User: The target sequence is MTTKKYLLGEILISLGVLTEVQLNLALKKQEEMDAQGKEHKPIGQILLEHGFISPNDLIEAIKIQTKQKEPI
The starting nanobody is QVQLQESGGGLVQAGGSLRLSCAGSGRTSDIVITAWFRQAPGKEREFVSSIDWSDGSTVYRDSVKGRFTIARDNAANAVYLQMNSLKPEDTAVYYCAAILRGARENYWGQGTQVTVSS

The two are predicted to dock like this:
Amino acid sequence: MTTKKYLLGEILISLGVLTEVQLNLALKKQEEMDAQGKEHKPIGQILLEHGFISPNDLIEAIKIQTKQKEPI
Amino acid sequence: QVQLQESGGGLVQAGGSLRLSCAGSGRTSDIVITAWFRQAPGKEREFVSSIDWSDGSTVYRDSVKGRFTIARDNAANAVYLQMNSLKPEDTAVYYCAAILRGARENYWGQGTQVTVSS
């Protein structure tokens, strides 16, 4: 596991499209799936599947994450 | 949009059981996760358990695994938390929360007190 999943969630919160509780619950689900030996599912996919974010929200957050220099 | 009401709290001896209910009203069809959190005096609110309405999957904090069971009541807009083998450290106000599809805010109940005496 890398810390990039938490950075994506932090970007989404800073964009105002995700709450900390939503992120926390999605991370708990991801952790449980991993502990059960299921195929790892990226946090963005879990957030999309639950309708917590839109596809556009995810695309925007990924753009920010991959640039790393983009100001907030 | 959604109102949540917890019930079932009370005073119980260590080793005992309680069943909490979280009844929802309003636009409950948009709920995707119902979760239980708890808060003891002077501490931050902490995650206890959640149930995903889409696939029925559940998550528990480690300290309650095997003792607590979360389940959805299919006939009602309700989720319950069966709490067995209660310990004094389980003493807290228990809150249910609902996470709705597309909403930026989460919905919380008013809380129900659980007190476990040693």
Where do they meet?

Advisor: The target is a protein containing a type II secretion system GspE N-terminal domain, from unclassified Candidatus Melainabacteria, and this sequence may be just one domain of it. Every structure and binding outcome here comes from prediction, with nothing measured. Numbering runs sequentially along each chain, without an antibody scheme.

The nanobody covers a largely hydrophobic patch formed by the target's Val21, Leu25, His50 and Phe52. CDR2 faces the target's charged helical residues Lys28, Lys29 and Glu32, while CDR3 reaches its Thr19, Gln22 and Gly51. Each variant is compared with the parent, the best design so far.

User: What does changing the binder's Asp55 to Thr do?

Advisor: Asp55, in CDR2, forms a salt bridge with the target's Lys29. The variant is predicted to bind worse. It has no reliable placement on the target, probably because neutral threonine cannot balance the lysine's charge.

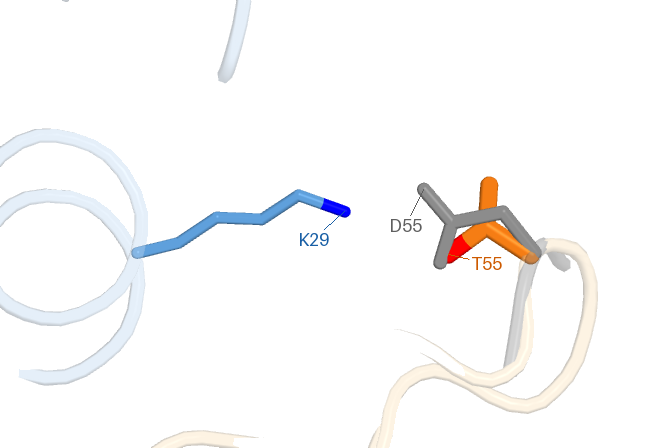
Asp55 to Thr, overlaid on the parent's pose near target Lys29, with the old side chain gray, the new one orange and target residues blue. Only one of the repeated predictions is pictured each time, with dashes for its possible hydrogen bonds; some don't hold up in repeat predictions, and the text doesn't count them.

User: And Arg104 to Gln?

Advisor: This CDR3 arginine only grazes the target's Gly16 and Thr19. Glutamine underperforms in silico, leaving the binding arrangement uncertain. Such faint contacts don't explain the loss, though arginine's charge or reach may matter.

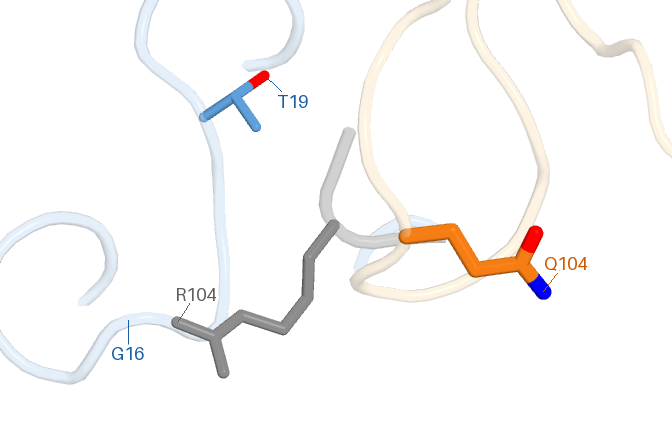
Arg104 to Gln, with target Gly16 and Thr19.

User: What about Ile33 to Arg in CDR1?

Advisor: The binder's Ile33 rests against the target's Leu25, His50 and Phe52. The predicted effect is negative, and no dependable complex emerges. A long, charged side chain probably fits poorly where a compact hydrophobic one sat.

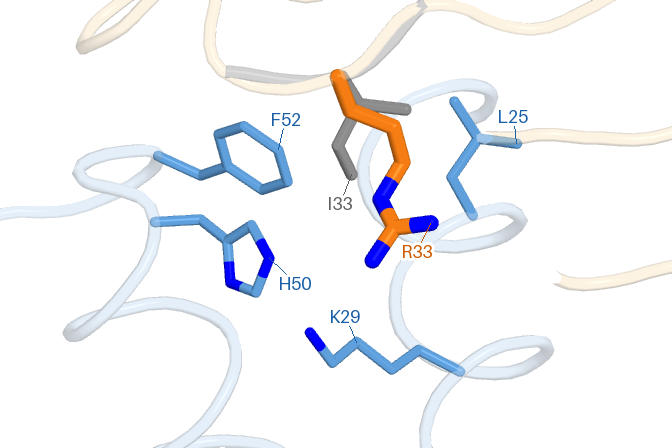
Ile33 to Arg, overlaid on the parent's pose, with target Leu25, Lys29, His50 and Phe52.

User: How does the binder's Asp52 to His fare?

Advisor: Asp52, in CDR2, makes a salt bridge to the target's Lys29 and both hydrogen-bonds to and lies against its His50. The variant comes out far behind in the prediction, with no trustworthy pose. Histidine is bulkier and lacks the negative charge, so it may upset both partners at once.

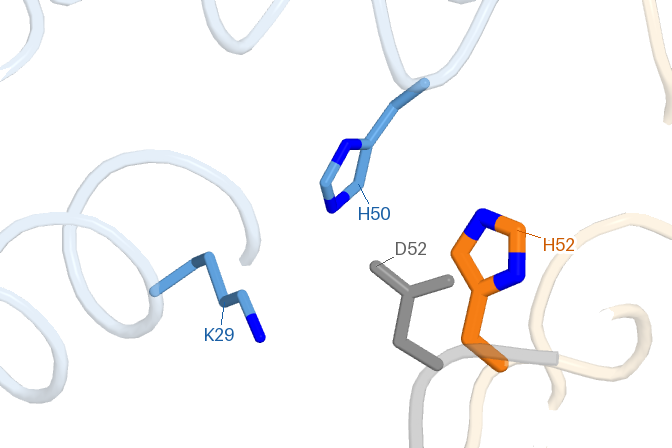
Asp52 to His, with target Lys29 and His50.

User: Suppose we change the binder's Ile33 to Leu.

Advisor: This again replaces the side chain touching the target's Leu25, His50 and Phe52. The variant is a poorer predicted binder and cannot be placed with confidence. Leucine is the same size and similarly hydrophobic but branches farther from the backbone, which suggests that this spot depends on isoleucine's shape.

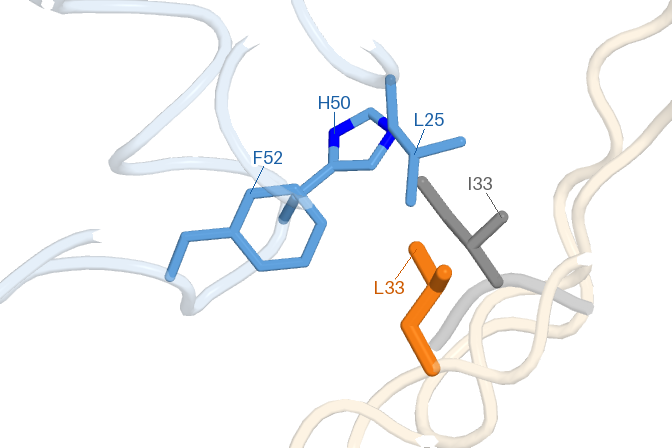
Ile33 to Leu, with target Leu25, His50 and Phe52.

User: What happens with Arg101 to Asn?

Advisor: Arg101, in CDR3, lies against the target's Gly51. With asparagine, the nanobody is predicted to bind much worse, and its position is unresolved. The shorter side chain may be unable to span this target loop.

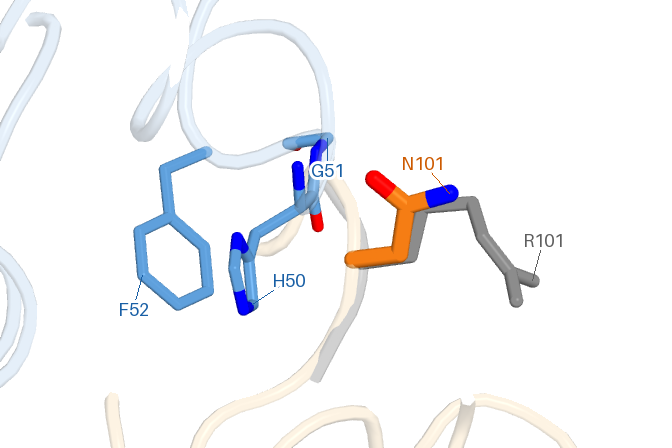
Arg101 to Asn, overlaid on the parent's pose, with target His50, Gly51 and Phe52.

User: And the binder's Arg101 to Met?

Advisor: Methionine puts a long, uncharged chain where arginine meets the target's Gly51. It underperforms badly in silico and yields no convincing complex. Length alone therefore seems insufficient, which points to arginine's charged, hydrogen-bonding tip.

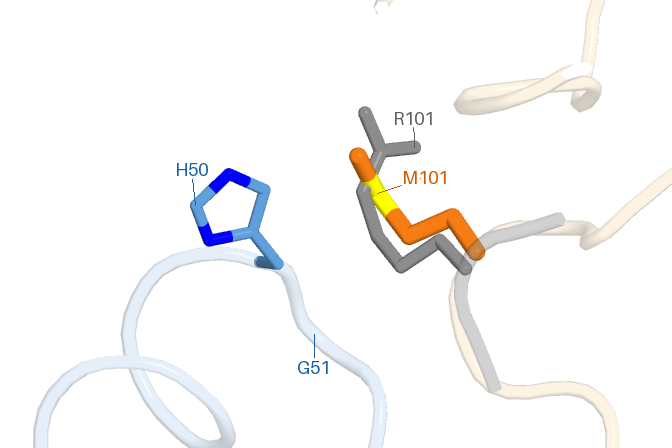
Arg101 to Met, with target His50 and Gly51.

User: What about Arg101 to Leu?

Advisor: Here a branched hydrocarbon takes over the binder position beside the target's Gly51. The predicted effect is strongly negative, again without a settled pose. Asparagine, methionine and leucine all lack arginine's positive charge and full reach, a plausible common cause, although the Gly51 contact alone doesn't account for losses this large.

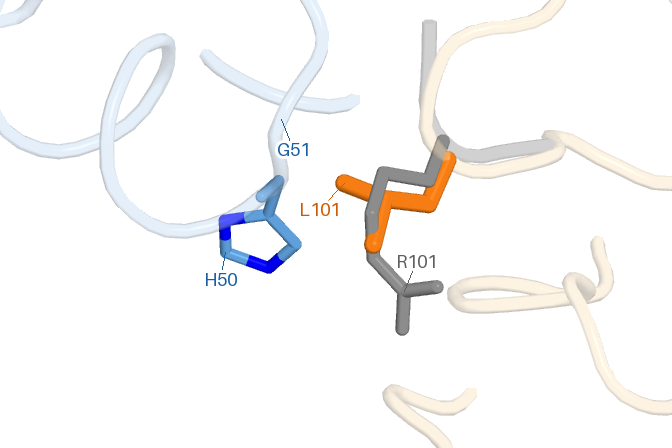
Arg101 to Leu, overlaid on the parent's pose, with target His50 and Gly51.

User: How does the binder's Val32 to Ser compare?

Advisor: Val32, in CDR1, nestles against the target's His50 and Phe52. Serine comes out behind in the prediction, and the docking is uncertain. A small polar group likely covers those rings less well than valine's methyl groups do.

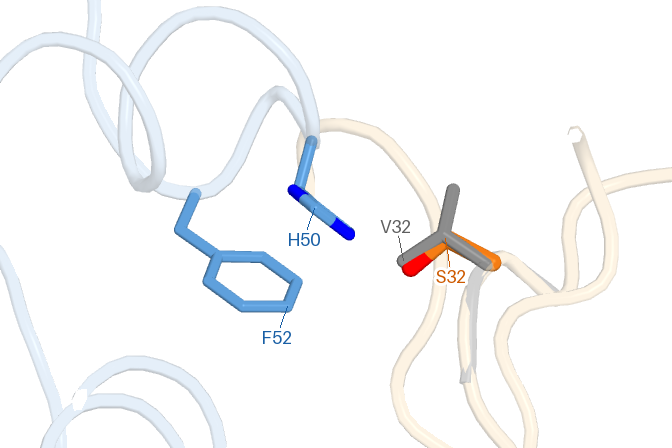
Val32 to Ser, overlaid on the parent's pose, with target His50 and Phe52.

User: What does Asp55 to Val do?

Advisor: It replaces the binder's carboxylate that pairs with the target's Lys29. The variant is a poorer predicted binder, with no reliable pose. Polar threonine and nonpolar valine both lose ground, consistent with a need for negative charge, though their shared branched shape could also contribute.

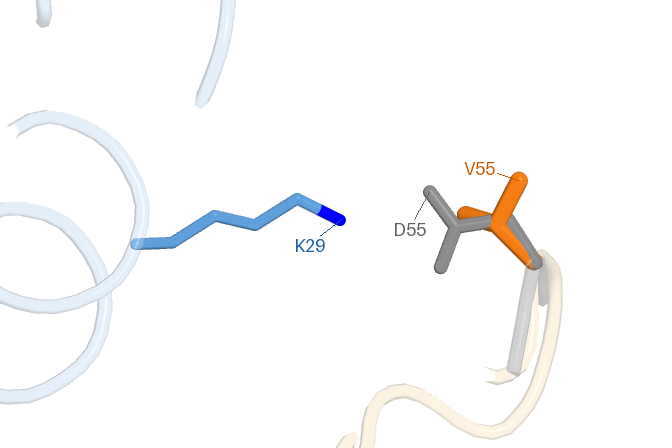
Asp55 to Val, overlaid on the parent's pose, with target Lys29.

User: And the binder's Arg104 to His?

Advisor: The arginine has only its glancing contact with the target's Gly16 and Thr19. Histidine is predicted to bind far worse, and the complex is poorly defined. Like glutamine, it is shorter and largely uncharged, so it may miss an attraction to nearby acidic groups such as the target's Asp57.

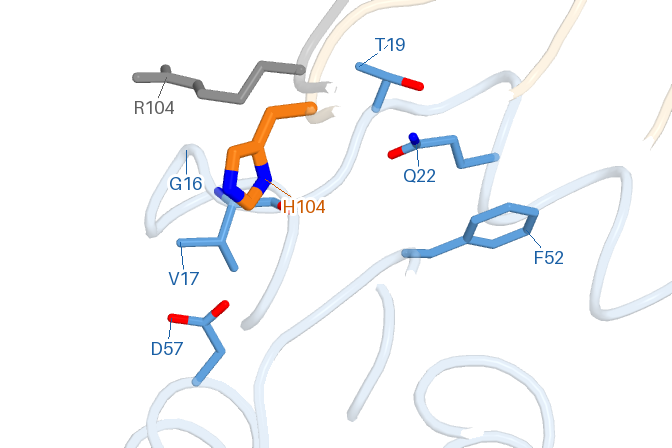
Arg104 to His, with target Gly16, Val17, Thr19, Gln22, Phe52 and Asp57.

User: What about Ile99 to Leu?

Advisor: Ile99, in CDR3, sits against the target's Gln22, Leu25 and Phe52. The variant outperforms the parent in silico and takes its place. Leu99 keeps those contacts and also reaches the target's Val21, so its branching probably suits this patch better. Elsewhere, the binder's Asn106 now presses against target Thr19, while its Lys65 loses a salt bridge to target Glu32.

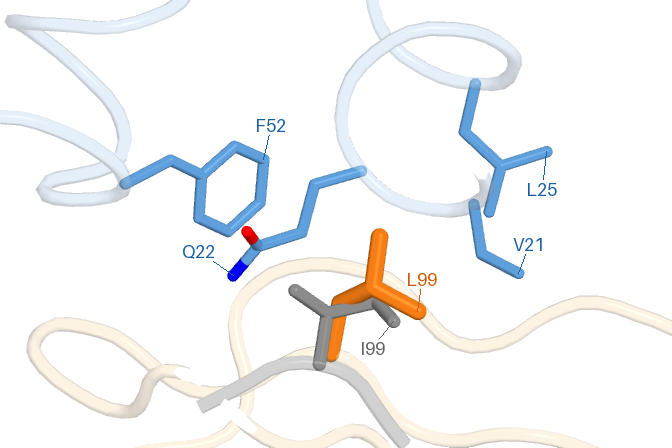
Ile99 to Leu, with target Val21, Gln22, Leu25 and Phe52.

User: On that parent, what does Ser57 to Ala do?

Advisor: The binder's Ser57, in CDR2, hydrogen-bonds to the target's Lys29. The predicted effect is large and negative, and the nanobody has no clear placement. Alanine gives up the hydroxyl and is probably too small to supply other contacts in exchange.

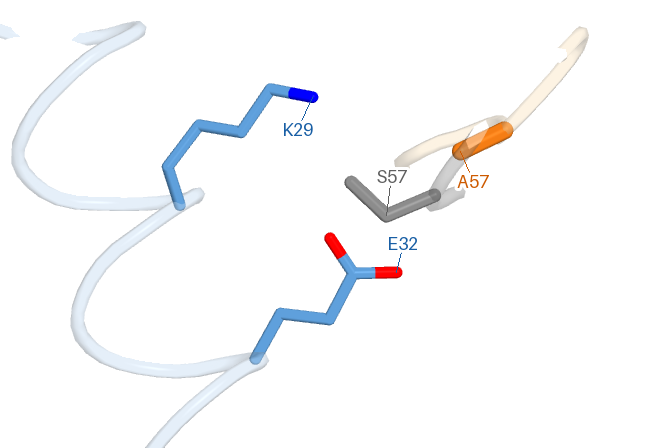
Ser57 to Ala, with target Lys29 and Glu32.

User: And Val59 to Tyr?

Advisor: Val59, in CDR2, touches the target's Lys28 and Glu32. The variant comes out about level in the prediction, so the parent stays. Tyrosine hydrogen-bonds to the target's Lys29 and lies along Lys29 and Glu32, but the Lys28 contact goes, as does the one between binder Ala35 and target Leu25. The gains and losses may simply cancel.

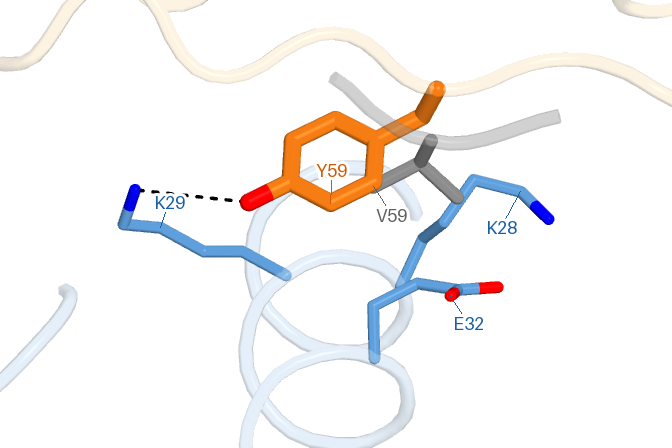
Val59 to Tyr, with target Lys28, Lys29 and Glu32.

User: How does the binder's Ser57 to Phe fare?

Advisor: The serine being replaced is the one hydrogen-bonded to the target's Lys29. This variant is a better predicted binder and becomes the parent. The ring spreads over the target's Lys29, Glu32, Met33, Gln36 and Lys38. Even charged side chains have hydrocarbon stems, and covering them likely repays the lost hydrogen bond in a way alanine cannot.

The binder's Lys65 also regains its salt bridge to target Glu32, and its Phe37 picks up contact with target Val21, while its Asp52 packs less closely against target Lys29 and His50.

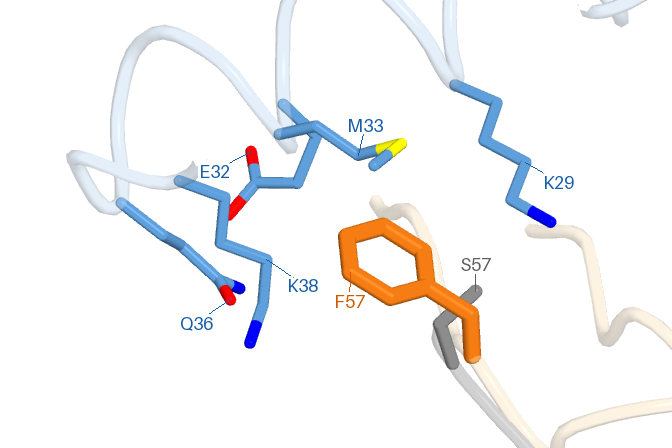
Ser57 to Phe, with target Lys29, Glu32, Met33, Gln36 and Lys38.

User: What about Ala35 to Ser?

Advisor: The binder's Ala35, in CDR1, touches the target's Leu25. Serine underperforms by a wide margin in silico, leaving no credible pose. The added hydroxyl may be costly to bury beside a leucine without a hydrogen-bonding partner.

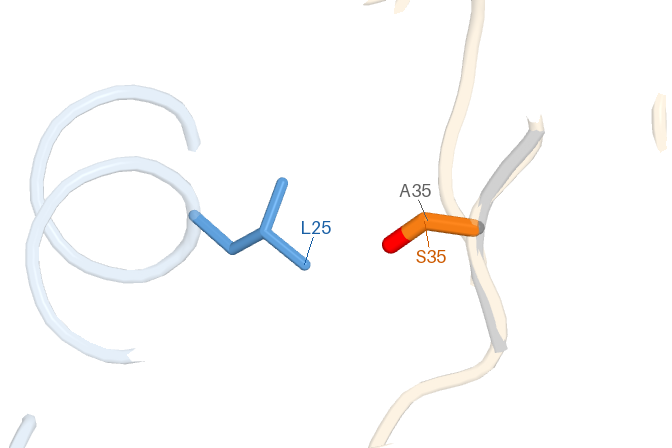
Ala35 to Ser, overlaid on the parent's pose, with target Leu25.

User: What happens with Asn106 to Asp?

Advisor: Asn106, in CDR3, hydrogen-bonds to the target's Thr19 and rests against Thr19 and Val21. The variant is predicted to bind better, and the replacement is carried forward. Aspartate makes the same contacts, so they don't explain the gain. Its charged carboxylate may accept a stronger hydrogen bond from the threonine.

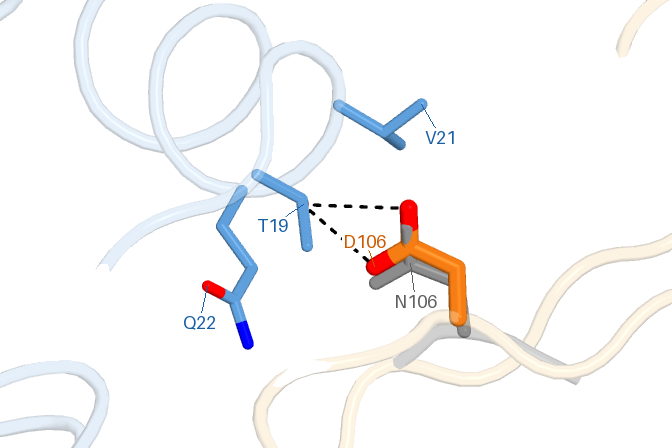
Asn106 to Asp, with target Thr19, Val21 and Gln22.

User: And from there, Asp106 to Leu?

Advisor: The binder's Asp106 holds that hydrogen bond to the target's Thr19 and touches Val21. Leucine comes out well behind in the prediction, with its pose in doubt. Its side chain cannot hydrogen-bond as asparagine and aspartate do, suggesting that a polar link matters more here than extra hydrophobic surface.

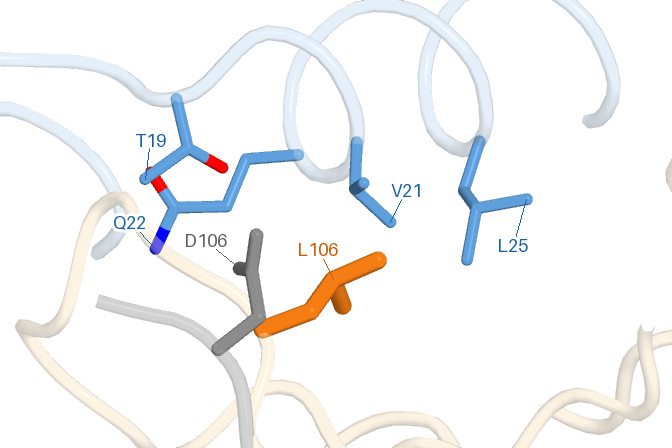
Asp106 to Leu, overlaid on the parent's pose, with target Thr19, Val21, Gln22 and Leu25.

User: What does Leu100 to Gly do?

Advisor: Leu100, in CDR3, only brushes the target's Gln22 and Phe52. The variant is a much poorer predicted binder. Glycine stays in faint contact with the same residues, but the binder's Arg104 trades the salt bridge it makes to target Asp57 in this parent for a hydrogen bond to the backbone of target Gly16. The effect is probably indirect, with glycine loosening the loop that positions the arginine.

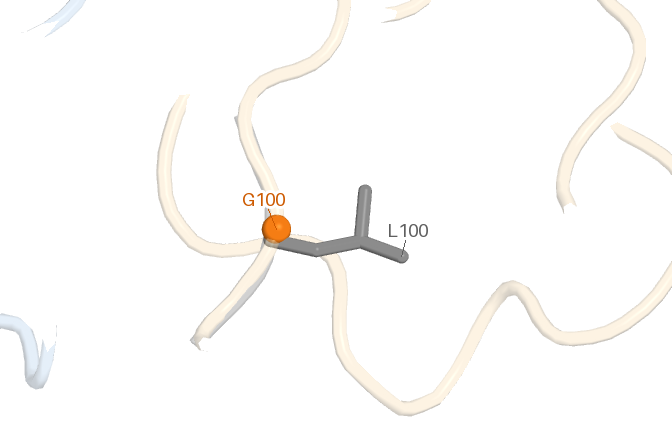
Leu100 to Gly, with no target residue near enough to be drawn.

User: Which design is best overall?

Advisor: It carries Ile99 to Leu, Ser57 to Phe and Asn106 to Asp. It is predicted to bind far better than the starting nanobody, with a confidently modelled interface.

Its sequence is QVQLQESGGGLVQAGGSLRLSCAGSGRTSDIVITAWFRQAPGKEREFVSSIDWSDGFTVYRDSVKGRFTIARDNAANAVYLQMNSLKPEDTAVYYCAALLRGAREDYWGQGTQVTVSS

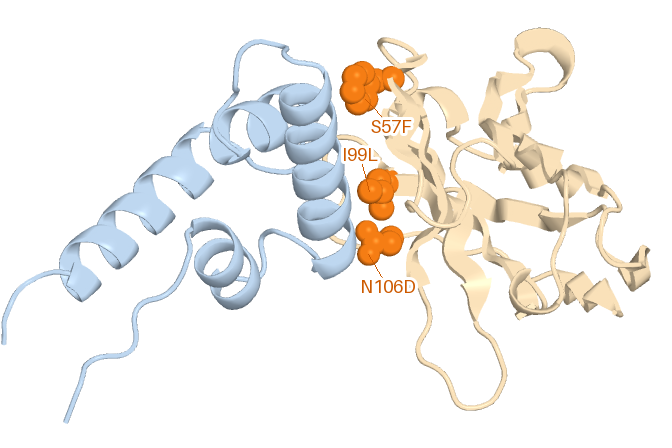
The whole final complex, with the target pale blue, the binder pale orange and side chains that differ from the start as orange spheres.

User: So what does this target want from a binder?

Advisor: The predictions favor closely fitted nonpolar side chains over the target's Val21, Leu25, His50 and Phe52, supplied by the binder's Val32, Ile33 and Leu99, with a small Ala35 nearby. Shape counts, since isoleucine is preferred at 33 and leucine at 99.

Around the target's Lys29, they favor the binder's acidic Asp52 and Asp55, plus an aromatic ring at binder position 57 to cover the adjoining helix surface. Position 59 accepts valine or tyrosine.

In CDR3, they favor Asp106 facing target Thr19, Leu100 apparently supporting the loop, and both arginines. In the final model, Arg101 hydrogen-bonds to the backbone of target Glu49, and Arg104 touches target Val17 and forms a salt bridge with target Asp57.

The predictions argue against polar groups in the hydrophobic patch, neutralizing those aspartates or arginines, alanine at binder position 57, leucine at 106 and glycine at 100. They also caution against treating a residue as dispensable just because it makes little direct contact.